The target is a probable thymidylate kinase from unclassified Candidatus Micrarchaeota.

Target sequence: MPLVVFEGIDGCGKKTQILKLTRLLNSHNFSFSLYKYPARKTPLLHSHLSGKISLDSRTLFFLFSLDILAEQENIRADLAKGKTVILDRYILSTIAYSSSNPSFADAKKIALSLNFIPPDKIFLLDVPPAISQKRKALQKKLDTYEANLPLLSATRKNYLSLCKERFLCKNWVRIDAGRKKEEVFKEIAKHFK

Starting binder sequence: MDERLKKILEEAKKEMKKEGIDTKELEEAVESGASLSKILRILYGKLYQISKIAKKLADYFVS

In silico complex, binder last:
């Protein structure tokens, strides 16, 4: 199972699960590569994310897409070497966070036209936005305000839609990530034998 | 490649030359009929310096 993607709204626990997976792969001497998006390699995107400039949503969609597109050759090379490639977010995040400009429907069409490498498996770490906010508040991280709930709810809805239609991948695995992290990892680990 | 995209890429070449950015790889890719994905990868790191072109490509890309 060479290309594996982890997706979910902010606060869903992706970092913890990916760390546990890499430890499991190391313990069995499996070769892997890890990519994380956004990678911040586009200068305009880097400037926006650091707060130096403000970019409109269409430009951001384009730059997030390029951030991923720029690494397709590296991913393809790693896969050709027989490595497991793990992506912490992929084009599915860029699509899921799109609601109005571009619309979710248009974002899907555009992403398909760019011929991203189809994943072999996508783990959707599904968590209600309220639980995501509680986890962020307990970690004393940025932005505990309610202003992000509508975005998180819309994004979660879009992820569930992508999962149901098997967008870009036949093997979506939706996992209830509101459970304890050890229980969530047991579900993930079942897919690696 | 459609005429709208051709015009945007010609403008991109002009802006690259104004900024002193080498255009050879882009020109070769366009001449060889490279995919949109490959052309965008060539422009990827250069768009900071040609921000007007980034906006035009974004409008084309998401329209």
């Amino acid at each position: 199972m060479p290309l594996v993607v982890f997706e979910g709204i902010d606060g869903c626990g992706k970092k913890t699960q990916i760390l546990k997976l890499t430890r499991l792969l190391n313990s069995h001497n499996f070769s892997f590569s890890l990519y994380k998006y956004p990678a911040r390699k586009t200068p305009l995107l880097h400037s926006h994310l650091s707060g130096k400039i403000s970019l409109d949503s269409r430009t951001l969609f384009f730059l997030f897409s390029l951030d991923i597109l720029a690494e397709q050759e590296n991913i393809r090379a790693d896969l050709a070497k027989g490595k497991t490639v793990i992506l912490d977010r992929y084009i599915l995040s860029t699509i899921a966070y799109s609601s109005s400009n571009p619309s979710f429907a248009d974002a899907k069409k555009i992403a398909l036209s760019l011929n991203f490498i189809p994943p072999d498996k996508i783990f959707l770490l599904d968590v209600p936005p309220a639980i995501s906010q509680k986890r962020k508040a307990l970690q004393k991280k940025l932005d505990t305000y309610e202003a992000n709930l509508p975005l998180l709810s819309a994004t979660r809805k879009n992820y569930l839609s992508l999962c149901k239609e098997r967008f870009l991948c036949k093997n979506w695995v939706r996992i209830d990530a509101g459970r304890k992290k050890e229980e969530v990892f047991k579900e993930i680990a079942k897919h690696f034998k | 490649m459609d005429e709208r995209l051709k015009k945007i890429l010609e403008e991109a070449k002009k802006e690259m030359k104004k900024e002193g950015i080498d255009t050879k790889e882009l020109e070769e890719a366009v001449e060889s009929g490279a995919s949109l994905s490959k052309i965008l990868r060539i422009l990827y790191g250069k768009l900071y310096q040609i921000s007007k072109i980034a906006k035009k490509l974004a409008d084309y890309f998401v329209s």

Every structure and change in binding here is computed rather than measured.

Would Y44F, in the binder's third helix, be expected to raise or lower binding? Lower it, most likely. Tyr44 rests against the target's Lys41, Thr42, Leu66, Asp67 and Ala70, hydrogen-bonding to Thr42 and Asp67. Phenylalanine lacks the hydroxyl for such bonds, which may be why the variant has no reliable modelled placement.

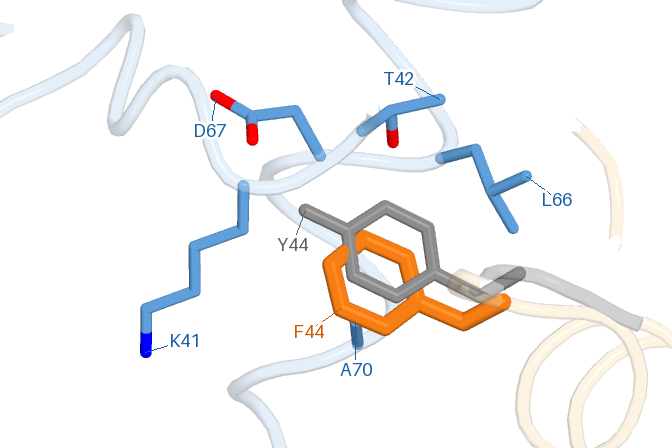
Y44F beside target Thr42 and Asp67, with the old side chain gray, the new one orange and target residues blue. Only one of the repeated predictions is pictured each time, with dashes for its possible hydrogen bonds; only those that persist from model to model count as bonds in the text.

After Y44Q, is the binder predicted to bind more or less avidly? Far more avidly, and this variant becomes the working design. Gln44 gives up target Ala70 but keeps both hydrogen bonds, suggesting that polar groups matter here more than a ring. Binder Ser35 gains a hydrogen bond to target Glu73, Ser37 switches its bond from the target's Leu114 backbone to that of Leu69, and Leu40 loses target Phe62.

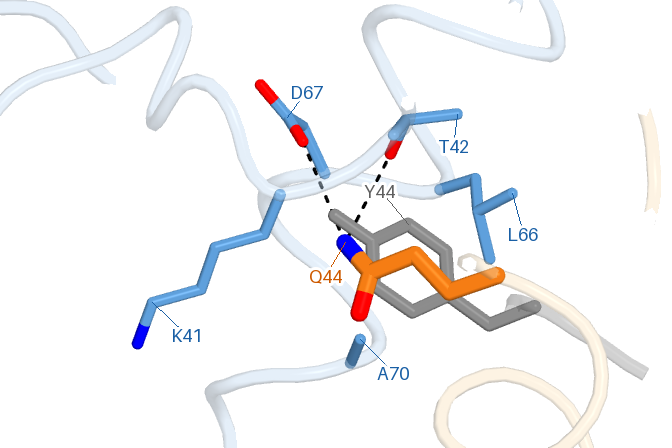
Y44Q with target Lys41, Thr42, Leu66, Asp67 and Ala70.

Which direction does predicted affinity move with F61V, in the fourth helix? Downward. Binder Phe61 lies against the target's Phe62 and Leu114, while valine reaches only Phe62, probably leaving this nonpolar patch underfilled.

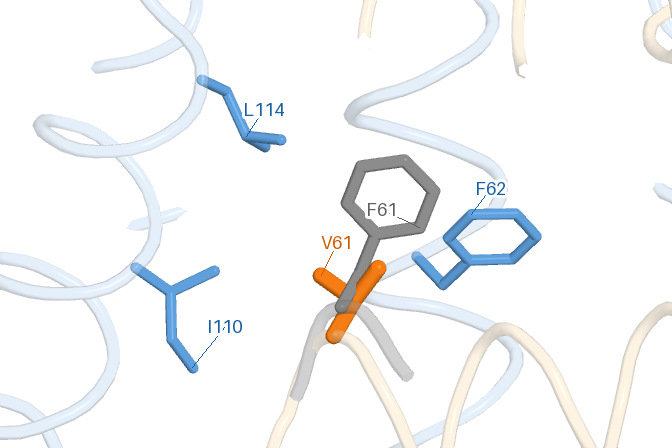
F61V with target Phe62, Ile110 and Leu114.

Does L40R, in the third helix, make for a weaker binder in the model? Yes, much weaker. Binder Leu40 sits against the target's Leu66 and Leu69, where a charged group would likely be costly to bury. No dependable bound arrangement emerges.

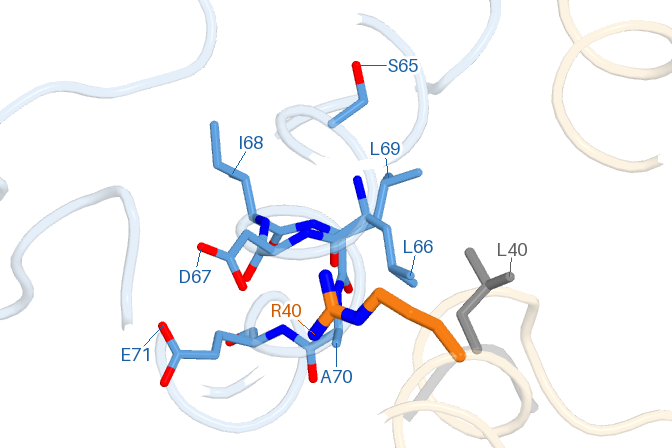
L40R laid onto the working design's pose, near target Leu66 and Leu69.

Is the L57E variant, edited in the fourth helix, a weaker or stronger predicted partner? Far weaker, it appears. Binder Leu57 helps cover target Phe62, and a carboxylate is presumably a poor match for that greasy ring. The variant's position on the target becomes uncertain.

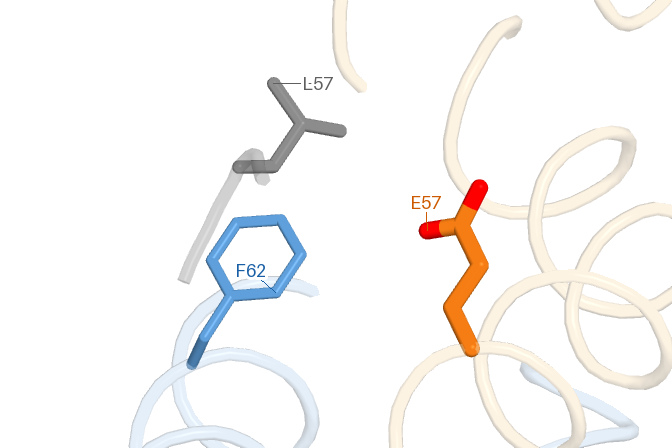
L57E laid onto the working design's pose, beside target Phe62.

What would you expect L47N, in the third helix, to do to binding? Probably weaken it greatly. Binder Leu47 only grazes the target's Leu44, Phe62, Leu63 and Leu66, so direct contacts hardly explain why the variant cannot be placed confidently. Asparagine may suit these nonpolar surroundings poorly, or unsettle the helix.

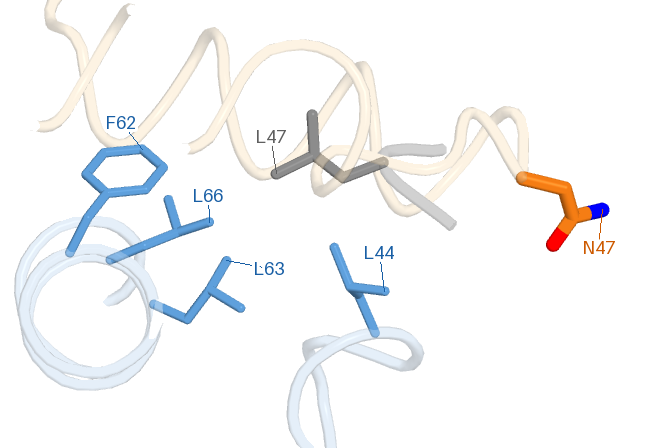
L47N laid onto the working design's pose, near target Leu44, Phe62, Leu63 and Leu66.

Relative to the working design, would F61K be expected to raise or lower binding? Lower it sharply, with no reliable complex predicted. Lysine replaces the binder's ring with a positive charge that the target's Phe62 and Leu114 seem unable to accommodate.

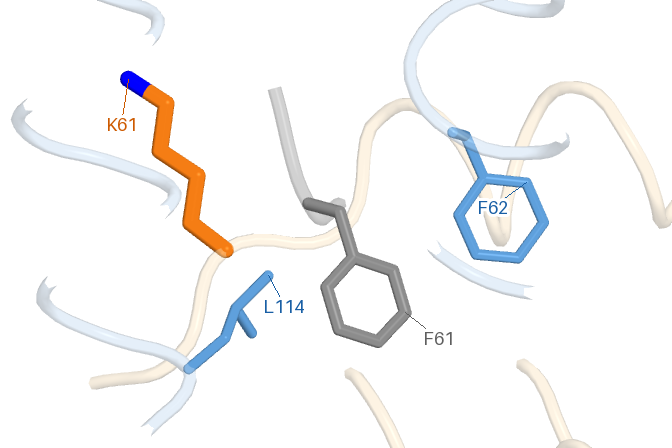
F61K laid onto the working design's pose, near target Phe62 and Leu114.

After F61W, is modelled binding more or less avid? Much less avid. Tryptophan keeps the target's Phe62 and Leu114 and adds its Phe61, Ser65 and Leu69. However, binder Ser37 and Leu40 both lose their hold on target Leu69, so the larger ring may gain its contacts by displacing its neighbours.

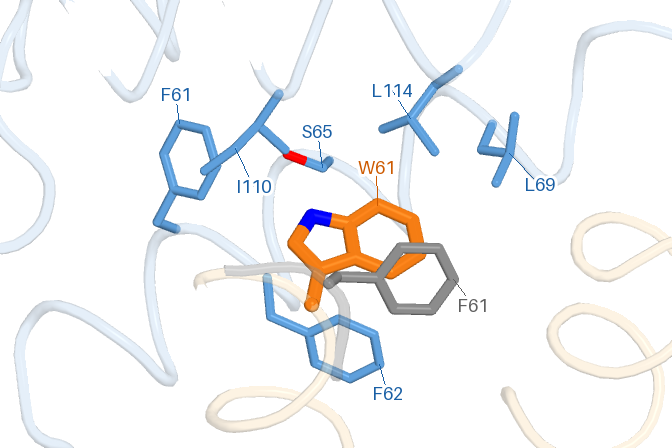
F61W with target Phe61, Phe62, Ser65, Leu69, Ile110 and Leu114.

Which way does computed affinity move with D59A, in the fourth helix? Steeply downward. Binder Asp59 forms a salt bridge with target Arg58, which alanine cannot make. The variant has no trustworthy placement, suggesting that this charge pair helps anchor the helix.

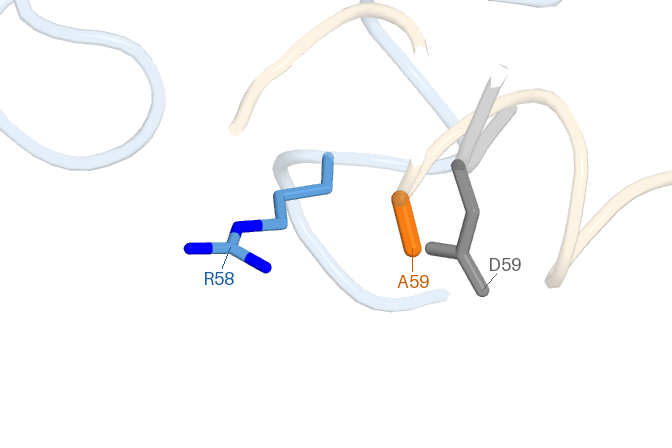
D59A laid onto the working design's pose, beside target Arg58.

Does Q44M make this a weaker binder in the prediction? Yes, far weaker, and no convincing complex emerges. Methionine is about as long as glutamine but lacks the amide that bonds to the target's Thr42 and Asp67. As with phenylalanine, a nonpolar side chain seems to leave those partners unsatisfied.

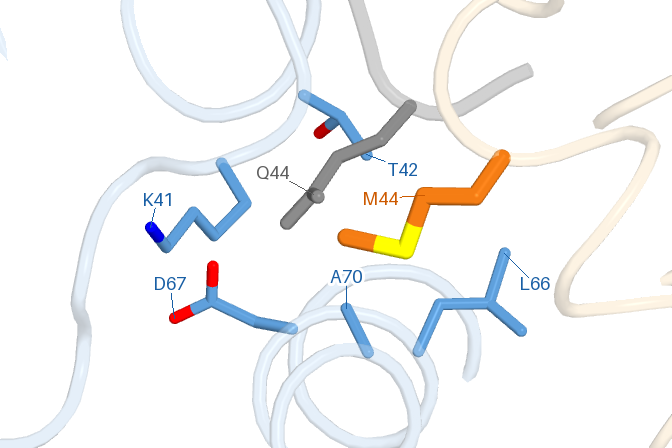
Q44M laid onto the working design's pose, near target Thr42 and Asp67.

Is the F61L variant predicted to be a weaker or stronger partner? Much weaker. Leucine keeps target Phe62 but trades Leu114 for Ile110. Binder Leu40 and Leu47 settle against target Phe62, while Ser35 and Ser37 lose their hydrogen bonds to the target's Glu73 and Leu69. Being nonpolar is apparently not enough at this position.

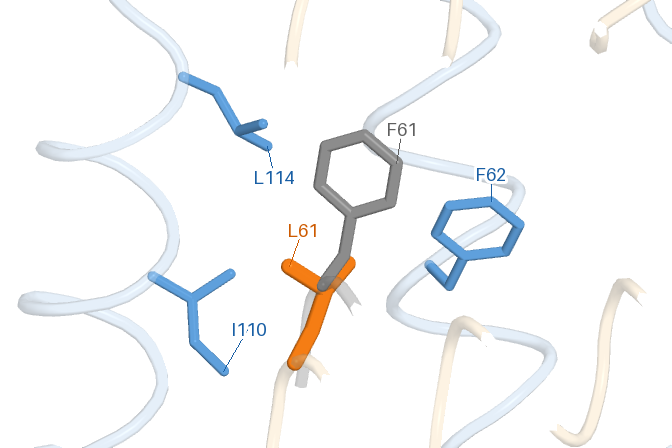
F61L with target Phe62, Ile110 and Leu114.

What would you expect L40M to do to the strength of binding? Probably strengthen it, so this edit joins Y44Q in the working design. Met40 retains the target's Leu66 and Leu69 and also reaches Phe62, while binder Leu36 comes to rest on target Leu69. A longer, flexible side chain seems to fit well, provided that, unlike arginine, it is uncharged.

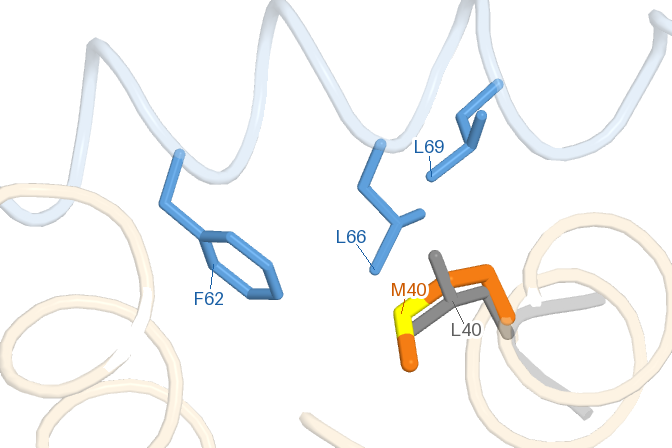
L40M with target Phe62, Leu66 and Leu69.

With Met40 in place, would F61L be expected to raise or lower binding? Lower it greatly. Leucine now keeps the target's Phe62 and Leu114 and adds its Phe61 and Ile110. Yet binder Met40 loses target Leu69, Ala58 loses target Thr59, and Val62 loses its backbone hydrogen bond to target Arg58. Phenylalanine's shape may help seat the surrounding interface.

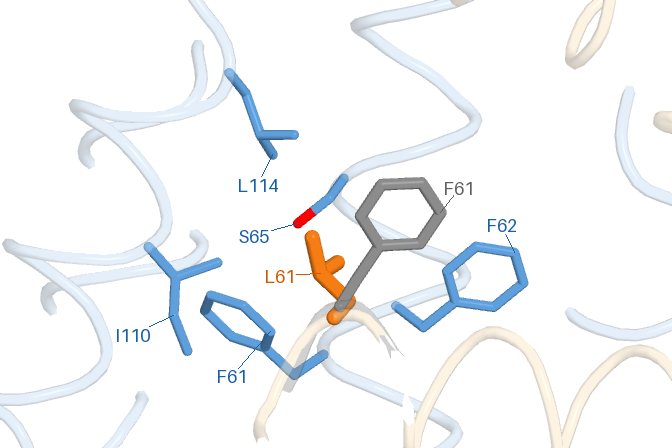
F61L with target Phe61, Phe62, Ser65, Ile110 and Leu114.

After K14E, in the first helix, is predicted binding more or less avid? Apparently neither. Neither lysine nor glutamate makes lasting contact with the target, which likely explains why reversing the charge matters so little. The working design keeps Lys14.

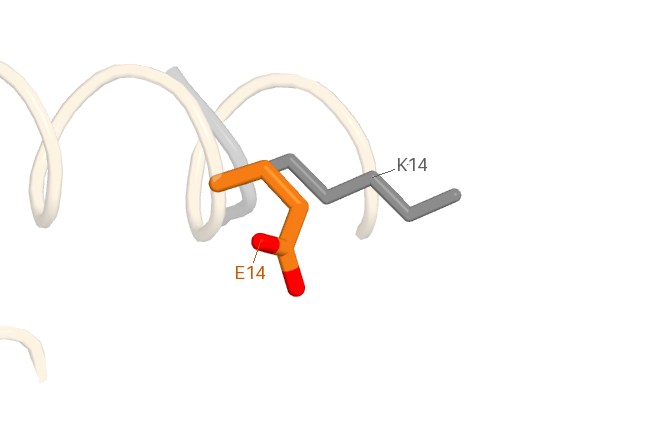
K14E, with no target residue close enough to be drawn.

Which direction does predicted affinity move with S37H, in the third helix? Downward. Binder Ser37 hydrogen-bonds to the backbone of target Leu69, whereas histidine leans on that residue and bonds to the target's Leu114 backbone. Binder Gln44 gains a bond to the target's Lys41 backbone, but Leu36 loses target Leu69, perhaps crowded out by the ring.

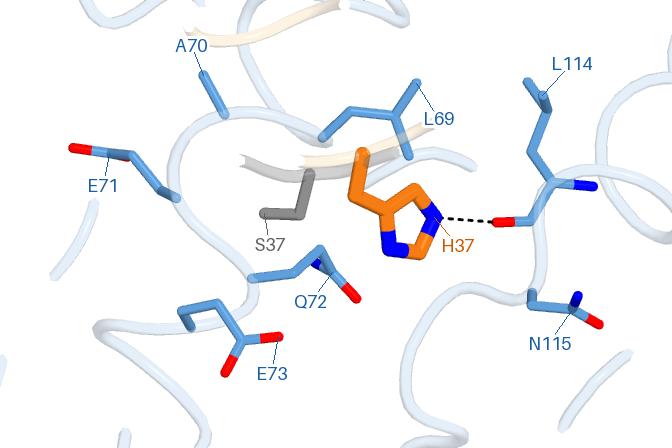
S37H with target Leu69, Glu73 and Leu114.

The best design overall carries Y44Q and L40M. It is predicted to bind far better than the starting binder, with a confidently modelled interface.

Final binder sequence: MDERLKKILEEAKKEMKKEGIDTKELEEAVESGASLSKIMRILQGKLYQISKIAKKLADYFVS

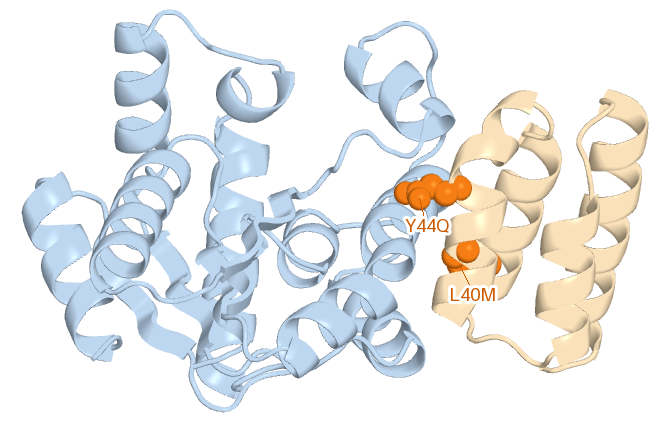
The whole final complex, target pale blue and binder pale orange, with the side chains that differ from the start as orange spheres.

What, then, do the predictions favor against this target? They favor nonpolar cover from the binder's third and fourth helices over the target's Phe62, Leu66, Leu69 and Leu114: flexible methionine at binder position 40, leucine at 47 and 57, and phenylalanine at 61, where smaller, larger and charged replacements all fare worse.

They also favor specific polar partners: glutamine at binder position 44 for the target's Thr42 and Asp67, aspartate at 59 for its Arg58, and a small serine at 37 for its Leu69 backbone. They argue against placing charged or polar groups on the nonpolar patch, removing the hydrogen bonds at 44 or the salt bridge at 59, and gaining contacts at one position at the expense of its neighbours.